The starting design is a helical minibinder of 92 residues, modelled against a bacterial MEKHLA domain-containing protein.

Target sequence: MNETLSGLGATEDHARLLYDSFLRWTGKALIQASPNASLKDQLFQSSTVILSHGTEPDPVLNYGNQAALSLWEMPWETFTGTPSRLTAEPMERQERARFFENVTRDGYVDNYTGIRISLSGRRFYIMQATVWNLIDEQNQYRGQAATFSDFRYC

Starting design: MSREEIRELVAEALRDRYEGEAEYMVENLDVDDEDEFDMYVFDAFDYAAANVIAGNFPPLRPAFEGDADTLERIFDIMREIARDLVERARRR

Predicted starting complex, target first:
Amino acid sequence: MNETLSGLGATEDHARLLYDSFLRWTGKALIQASPNASLKDQLFQSSTVILSHGTEPDPVLNYGNQAALSLWEMPWETFTGTPSRLTAEPMERQERARFFENVTRDGYVDNYTGIRISLSGRRFYIMQATVWNLIDEQNQYRGQAATFSDFRYC
Amino acid sequence: MSREEIRELVAEALRDRYEGEAEYMVENLDVDDEDEFDMYVFDAFDYAAANVIAGNFPPLRPAFEGDADTLERIFDIMREIARDLVERARRR
Repeated sequence: MNETLSGLGATEDHARLLYDSFLRWTGKALIQASPNASLKDQLFQSSTVILSHGTEPDPVLNYGNQAALSLWEMPWETFTGTPSRLTAEPMERQERARFFENVTRDGYVDNYTGIRISLSGRRFYIMQATVWNLIDEQNQYRGQAATFSDFRYC
Repeated sequence: MSREEIRELVAEALRDRYEGEAEYMVENLDVDDEDEFDMYVFDAFDYAAANVIAGNFPPLRPAFEGDADTLERIFDIMREIARDLVERARRR
């Protein structure tokens, strides 16, 4: 029952960007997608958390599937208007160094961990997350995305 | 590559991004909070790295193929550029 999601992230084009960029960098499919159904709908309904932010200097979340919205405790309109930094704690220096090495070499990072903060203030560790660059067909950077199945409340 | 070469290449590659950012940072971030400032610098680093691996900004590619120490040096250079921009915006 996805009625009326709006904005850049609510499009088949954005779904394709998420999927194709993930495949480009990792060599793996983001989800096991059926060719007979909308990719946008399949990503949104996936039980794996999927989210992204854009390219603003203070990057704003622009997509979150149903699992992400539930975990962040935000409706779509709130989620896609929230600066990503307000839902996260800073990365530790040692973790930052590993992140930089992996992302500059591979375009993605596996086994990422970090602390996120939901709308109600609940803190949780995301674990074994994959973070990847979003690069479109014109080689333009479109932001960054993350996916994970594992988390733990702090 | 020397620190000065990296700085010049970074400043050139990110010129459009940096030109509007000092006013934004002063208005929207607590620029005196080191963690918040470093999150901003982190985003600028991600932008540069993503473009380099996609084939953009070719002169920066050798620096971004460096080890962790080189990548931290690039981050520090970006922090310096951002601080210079903030200081100039605040003094206007």

Binder helix 3 runs through the middle of the interface. Its Phe42 sits against target Met91, Arg96, Phe99 and Phe100, and its far end reaches target Asn133, Ile135 and Tyr141. Helix 5 lies along the target helix bearing Arg93, Arg96 and Phe100, while helices 1 and 2 meet the target loop from Thr55 to Asp58. All structures and outcomes described here are computed predictions, and none has been measured in the laboratory.

Trial 1 changes Ala50 to Gly in binder helix 3, where the alanine methyl rests against target Asn133 and Tyr141. Predicted binding is stronger, and Gly50 enters the parent sequence. The glycine only grazes those residues and target Ile135. Elsewhere, binder Tyr47 gains contact with target Thr55 and binder Glu72 with target Ala97, while binder Ala68 loses its hydrogen bond and packing with target Glu101. Space here is probably tight, so removing the methyl may let the helix settle more comfortably.

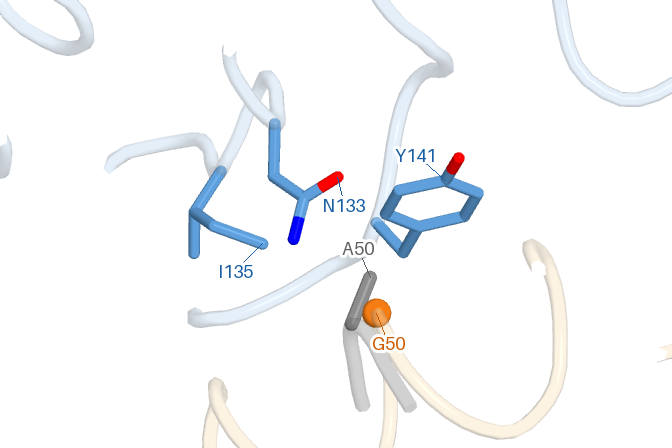
Ala50 to Gly, with the old side chain in gray, the new residue in orange, and target Asn133, Ile135 and Tyr141 in blue. Only one of the repeated predictions is pictured each time, with dashes for its possible hydrogen bonds; some don't hold up in repeat predictions, and the text doesn't count them.

Trial 2 edits the same position, Gly50 to Gln, replacing the residue that skims target Asn133, Ile135 and Tyr141. The variant badly underperforms in silico. It cannot be placed reliably on the target, so its contacts are unknown, but a long side chain plausibly has no room where even alanine seems crowded.

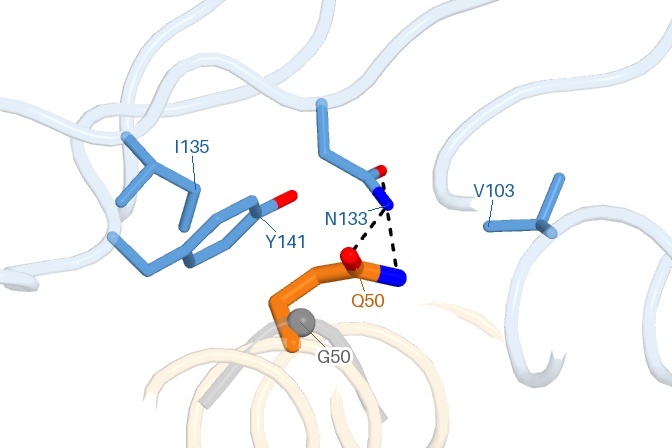
Gly50 to Gln, shown with target Val103, Asn133, Ile135 and Tyr141.

In the loop after helix 3, binder Asn56 hydrogen-bonds to the backbone of target Asn139. Trial 3 changes Asn56 to Leu, which is predicted to be very harmful. No dependable binding arrangement emerges. Leucine is similar in size but has no polar group, so the likely cost is the missing hydrogen bond, perhaps along with a change in the shape of the loop.

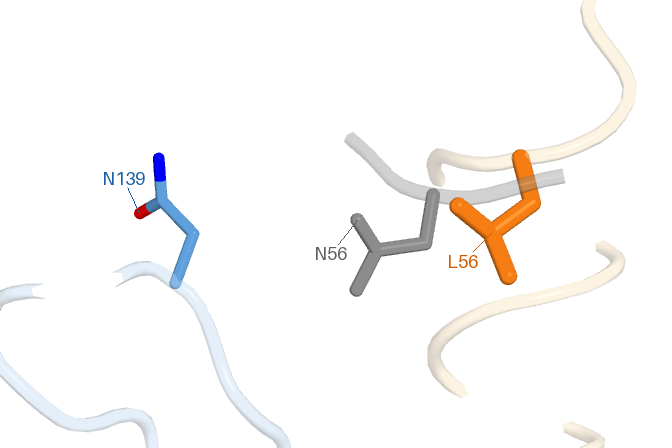
Asn56 to Leu beside target Asn139, with the variant overlaid on the earlier design's pose.

Trial 4 combines Phe42 to Tyr and Tyr47 to Ala, both in helix 3. Phe42 nestles among target Met91, Arg96, Phe99 and Phe100, and Tyr47 lies against target Thr55 and Tyr141. Predicted binding is far weaker, and the binder's placement becomes uncertain. An added hydroxyl may be hard to bury at position 42, and alanine gives up a broad ring at position 47, but the two effects cannot be separated.

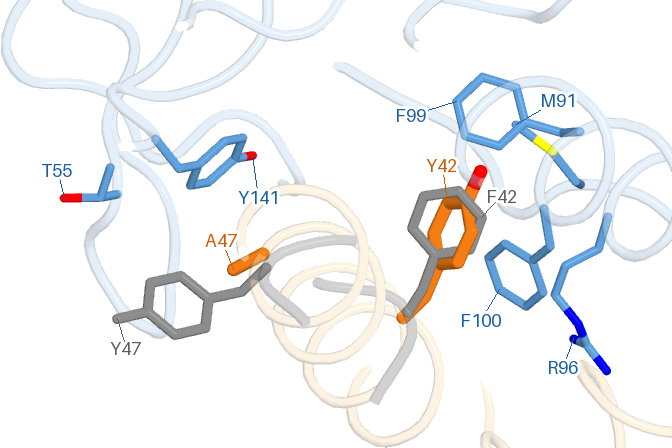
Phe42 to Tyr and Tyr47 to Ala, with target Thr55, Met91, Arg96, Phe99, Phe100 and Tyr141.

Trial 5, Glu36 to Asp, shortens a helix 3 side chain that forms a salt bridge with target Arg85. The edit is predicted to be harmless but brings no gain, and the parent sequence keeps Glu36. Aspartate makes the same salt bridge, and binder Tyr40 picks up contact with target Asp58. The flexible arginine can probably meet an acid of either length.

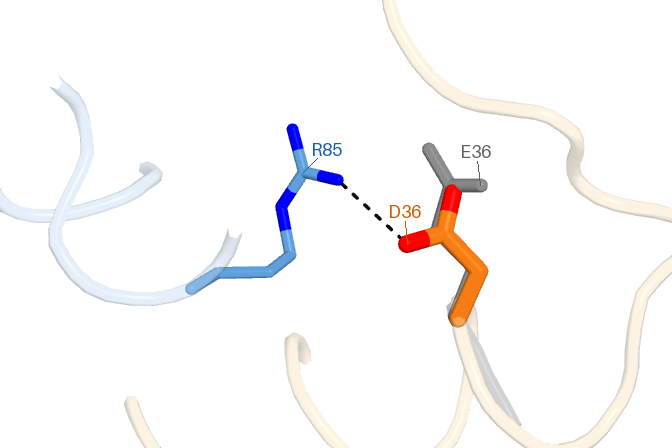
Glu36 to Asp next to target Arg85.

On helix 5, binder Phe75 presses against target Arg96 and Phe100. Trial 6 changes Phe75 to Leu, and the result underperforms in silico by a wide margin. Leucine still reaches Phe100 but not Arg96. Farther away, binder Leu29 loses target Arg85, and binder Met39 loses target Ala88 and Pro90. Hydrophobicity alone appears insufficient here: a flat aromatic ring may be needed to span both the arginine and the phenylalanine.

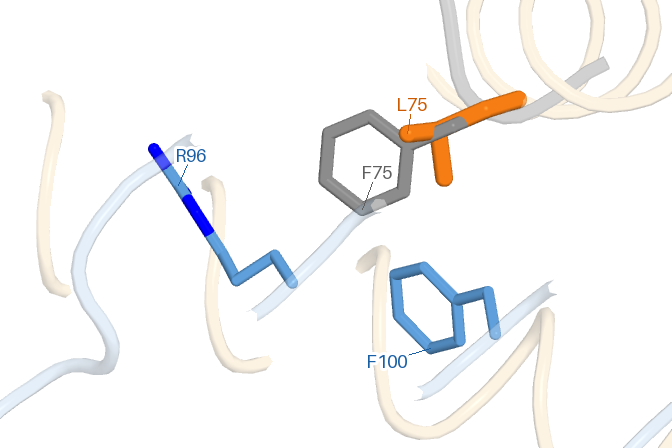
Phe75 to Leu, with target Arg96 and Phe100.

Trial 7 changes Tyr24 to Phe in helix 2, where the tyrosine both leans on target Asp58 and hydrogen-bonds to it. Predicted binding is essentially unchanged, and Tyr24 stays. The ring keeps its contact with Asp58 while the hydrogen bond disappears. That bond seems to contribute little, possibly because water can satisfy the aspartate equally well.

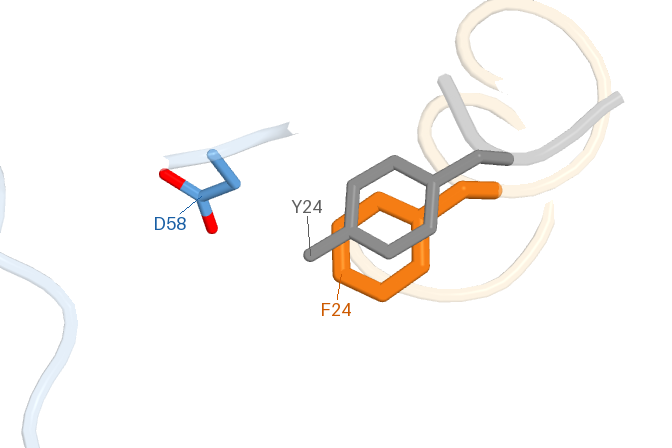
Tyr24 to Phe beside target Asp58.

Trial 8, Tyr47 to Leu, replaces the helix 3 ring that contacts target Thr55 and Tyr141. This is predicted to be harmful. Leucine touches the same residues, and some packing is gained and lost elsewhere, but binder Arg17 and Asn56 lose their hydrogen bonds to the backbone of target Thr55 and Asn139, respectively. The larger ring may hold the binder in a position that lets those bonds form.

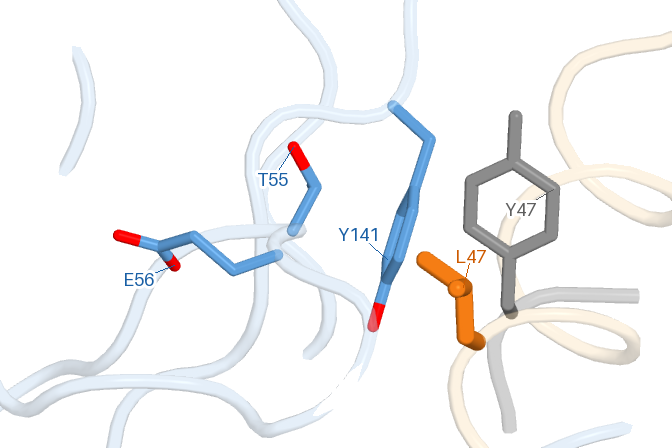
Tyr47 to Leu among target Thr55, Glu56 and Tyr141.

Trial 9 pairs Ile53 to Tyr in helix 3 with Ala68 to Lys in helix 5. The isoleucine contacts target Trp25 and Asp106, whereas the alanine only brushes target Glu101. Together the edits are predicted to be severely harmful, and they leave no trustworthy model of the complex. Tyrosine may be too bulky for its site, though either edit could be responsible.

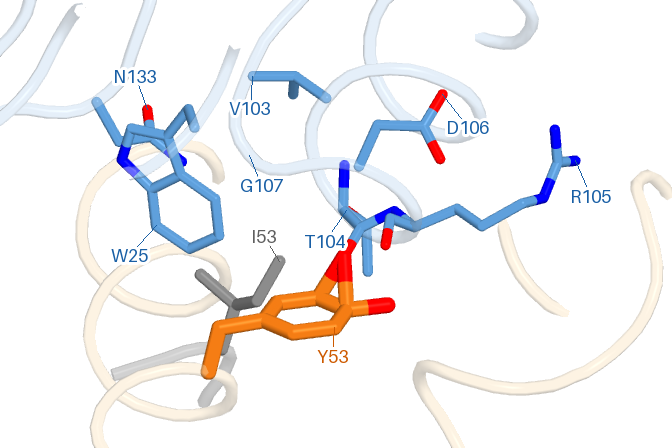
Ile53 to Tyr, with target Trp25, Asn133 and the stretch from Val103 to Gly107.

Binder Asp67, in the loop before helix 5, makes only glancing contact with target Glu101. Trial 10 changes Asp67 to Phe. Predicted binding is weaker. The phenylalanine is just as marginal against Glu101, so the contacts do not explain the loss. One possibility is that an exposed hydrophobic ring suits this loop less well than a small polar residue.

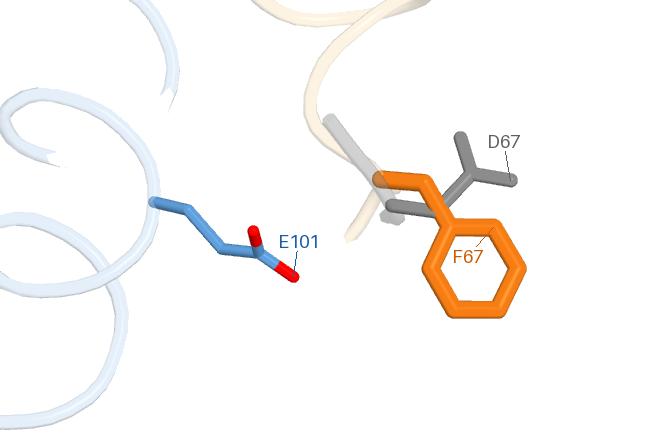
Asp67 to Phe near target Glu101.

Trial 11 changes Glu72 to Pro in helix 5. The glutamate forms salt bridges with target Arg93 and Arg96 and touches target Ala97. In silico, the variant greatly underperforms the parent sequence. Proline makes no lasting contact with the target, and new interactions elsewhere, including a salt bridge from binder Asp38 to target Arg93, do not compensate. Besides leaving this patch uncovered, proline probably distorts the helix, since it cannot donate a backbone hydrogen bond.

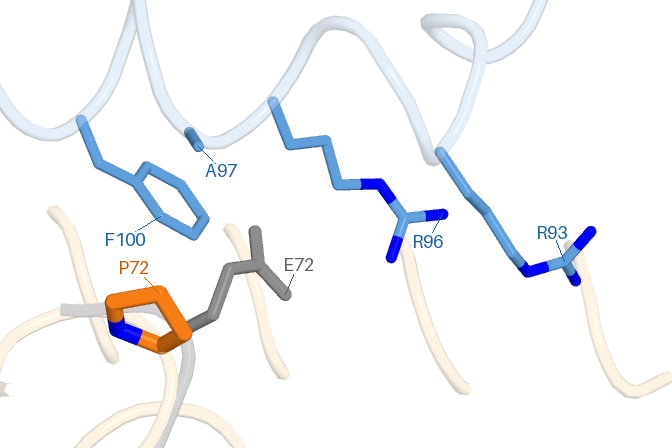
Glu72 to Pro, facing target Arg93, Arg96, Ala97 and Phe100.

Trial 12, Glu72 to His, starts from the same contacts with target Arg93, Arg96 and Ala97. The edit is predicted to be harmful. Histidine retains only Ala97, while binder Asp38 pairs with target Arg96. The likely problem is that the short, rigid ring gives up both arginines without adding packing in exchange.

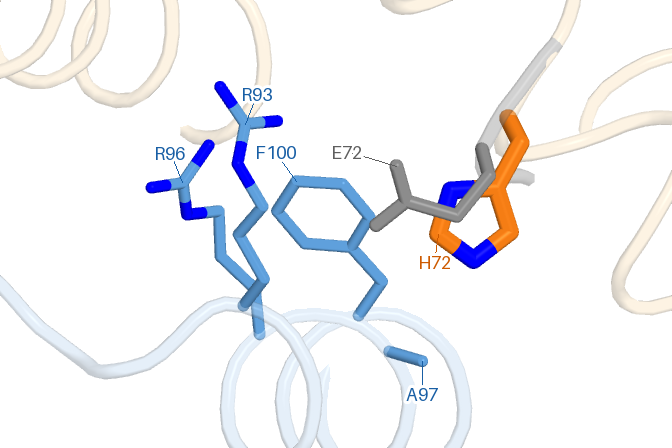
Glu72 to His, with target Arg93, Arg96, Ala97 and Phe100.

Trial 13 changes Glu21 to Asn in helix 2, where the glutamate rests on target Pro57. This variant outperforms in silico, and Asn21 joins Gly50 in the parent sequence. Asparagine rests on Pro57 too, so the contacts offer no direct explanation. Removing a negative charge may ease repulsion from target Glu56 and Asp58, which flank the proline.

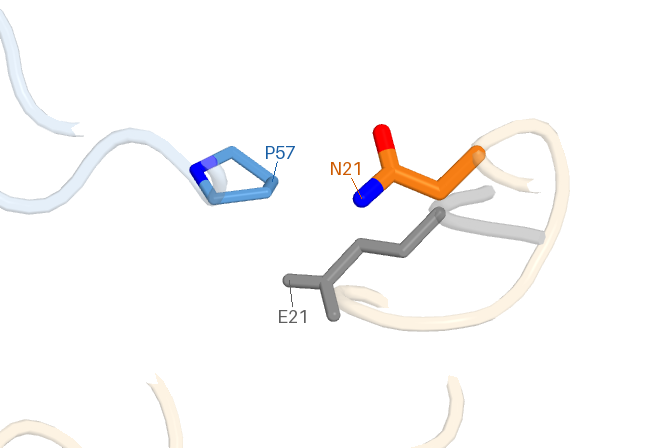
Glu21 to Asn beside target Pro57.

Trial 14, Phe75 to Ala, removes the helix 5 ring that spans target Arg96 and Phe100. Predicted binding is much weaker. Alanine keeps contact with Phe100 alone. Binder Phe64 and Leu71 replace binder Phe45 against target Thr104, and binder Asp46 meets target Gln144. As with leucine, the Arg96 contact is lost, which supports the idea that this site needs the ring's breadth.

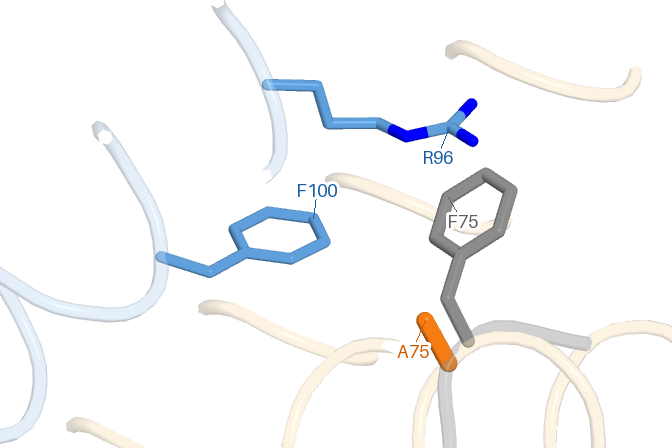
Phe75 to Ala, shown with target Arg96 and Phe100.

Trial 15 combines Asp46 to Asn in helix 3 with Glu72 to Met in helix 5. Asp46 lightly touches target Phe99, Phe100, Val103, Tyr141 and Gln144. In the current parent sequence, Glu72 forms a salt bridge with target Arg96 and contacts target Ala97. The pair is predicted to be helpful, and both edits are carried forward. Asn46 settles against Gln144, Met72 lies across target Arg93, Arg96, Ala97 and Phe100, and binder Asp76 gains a salt bridge with Arg93. Methionine may supply the packing that proline and histidine lack, and a neutral amide may be easier to bury than an acid beside hydrophobic residues. Neither edit is tested alone, so the gain belongs to the pair.

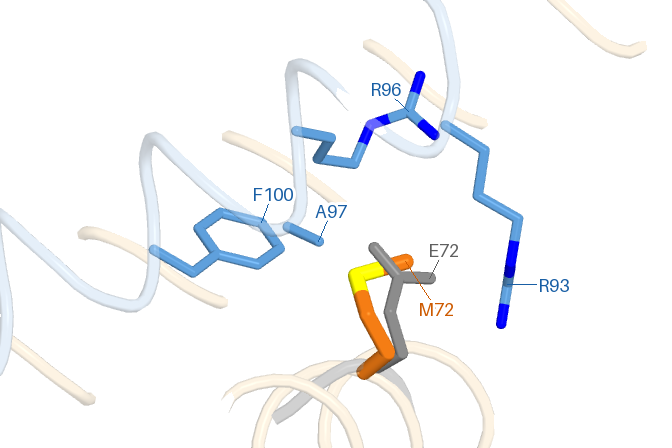
Glu72 to Met among target Arg93, Arg96, Ala97 and Phe100.

Trial 16 changes Arg17 to Glu in helix 1 and Gly50 to Ala in helix 3. The arginine hydrogen-bonds to the backbone of target Thr55, Glu56 and Pro57 and lies against that proline, while the glycine skims target Asn133, Ile135 and Tyr141. The combination underperforms in silico and is dropped. Glu17 has no stable target contact, Ala50 again meets Asn133 and Tyr141, and binder Tyr47 loses target Thr55, among other shifts. Glutamate cannot donate arginine's hydrogen bonds, and trial 1 already favors glycine over alanine, so both edits may contribute, in unknown shares.

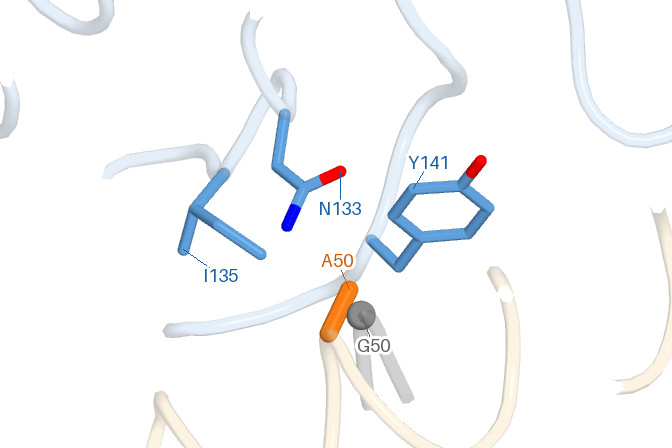
Gly50 to Ala, with target Asn133, Ile135 and Tyr141.

The best design comes from trial 15 and carries Glu21 to Asn, Asp46 to Asn, Ala50 to Gly and Glu72 to Met. It far outperforms the starting design in silico, and its interface is modelled with confidence.

Final design: MSREEIRELVAEALRDRYEGNAEYMVENLDVDDEDEFDMYVFDAFNYAAGNVIAGNFPPLRPAFEGDADTLMRIFDIMREIARDLVERARRR

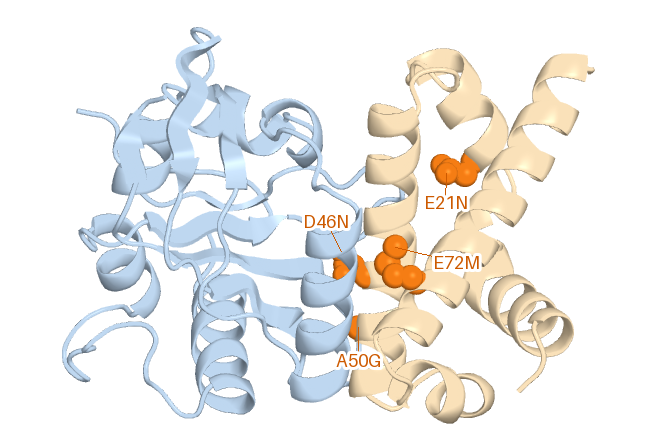
The whole final complex, with the target in pale blue, the binder in pale orange and the side chains that differ from the start as orange spheres.

For this target, the predictions favor broad hydrophobic packing around its Arg96 and Phe100, supplied by binder Phe42, Leu71, Met72 and Phe75. The case for an aromatic ring at position 75 is the clearest, while methionine at 72 and a neutral amide at 46 are supported as a pair. Near target Tyr141, they favor glycine at binder position 50 and tyrosine at 47. At the edges, they favor neutral Asn21 beside the target's acidic loop, and side chains that hydrogen-bond to the target backbone: binder Asn56 and, less certainly, Arg17. Either acid serves at position 36 opposite target Arg85, and the ring at 24 can do without its hydroxyl.

The predictions argue against added bulk at binder position 50, smaller aliphatic residues at 47 or 75, proline or histidine at 72, and hydrophobic replacements for the polar loop residues at 56 and 67. Tyrosine at 42 or 53 and lysine at 68 also deserve caution, although each appears only alongside another edit.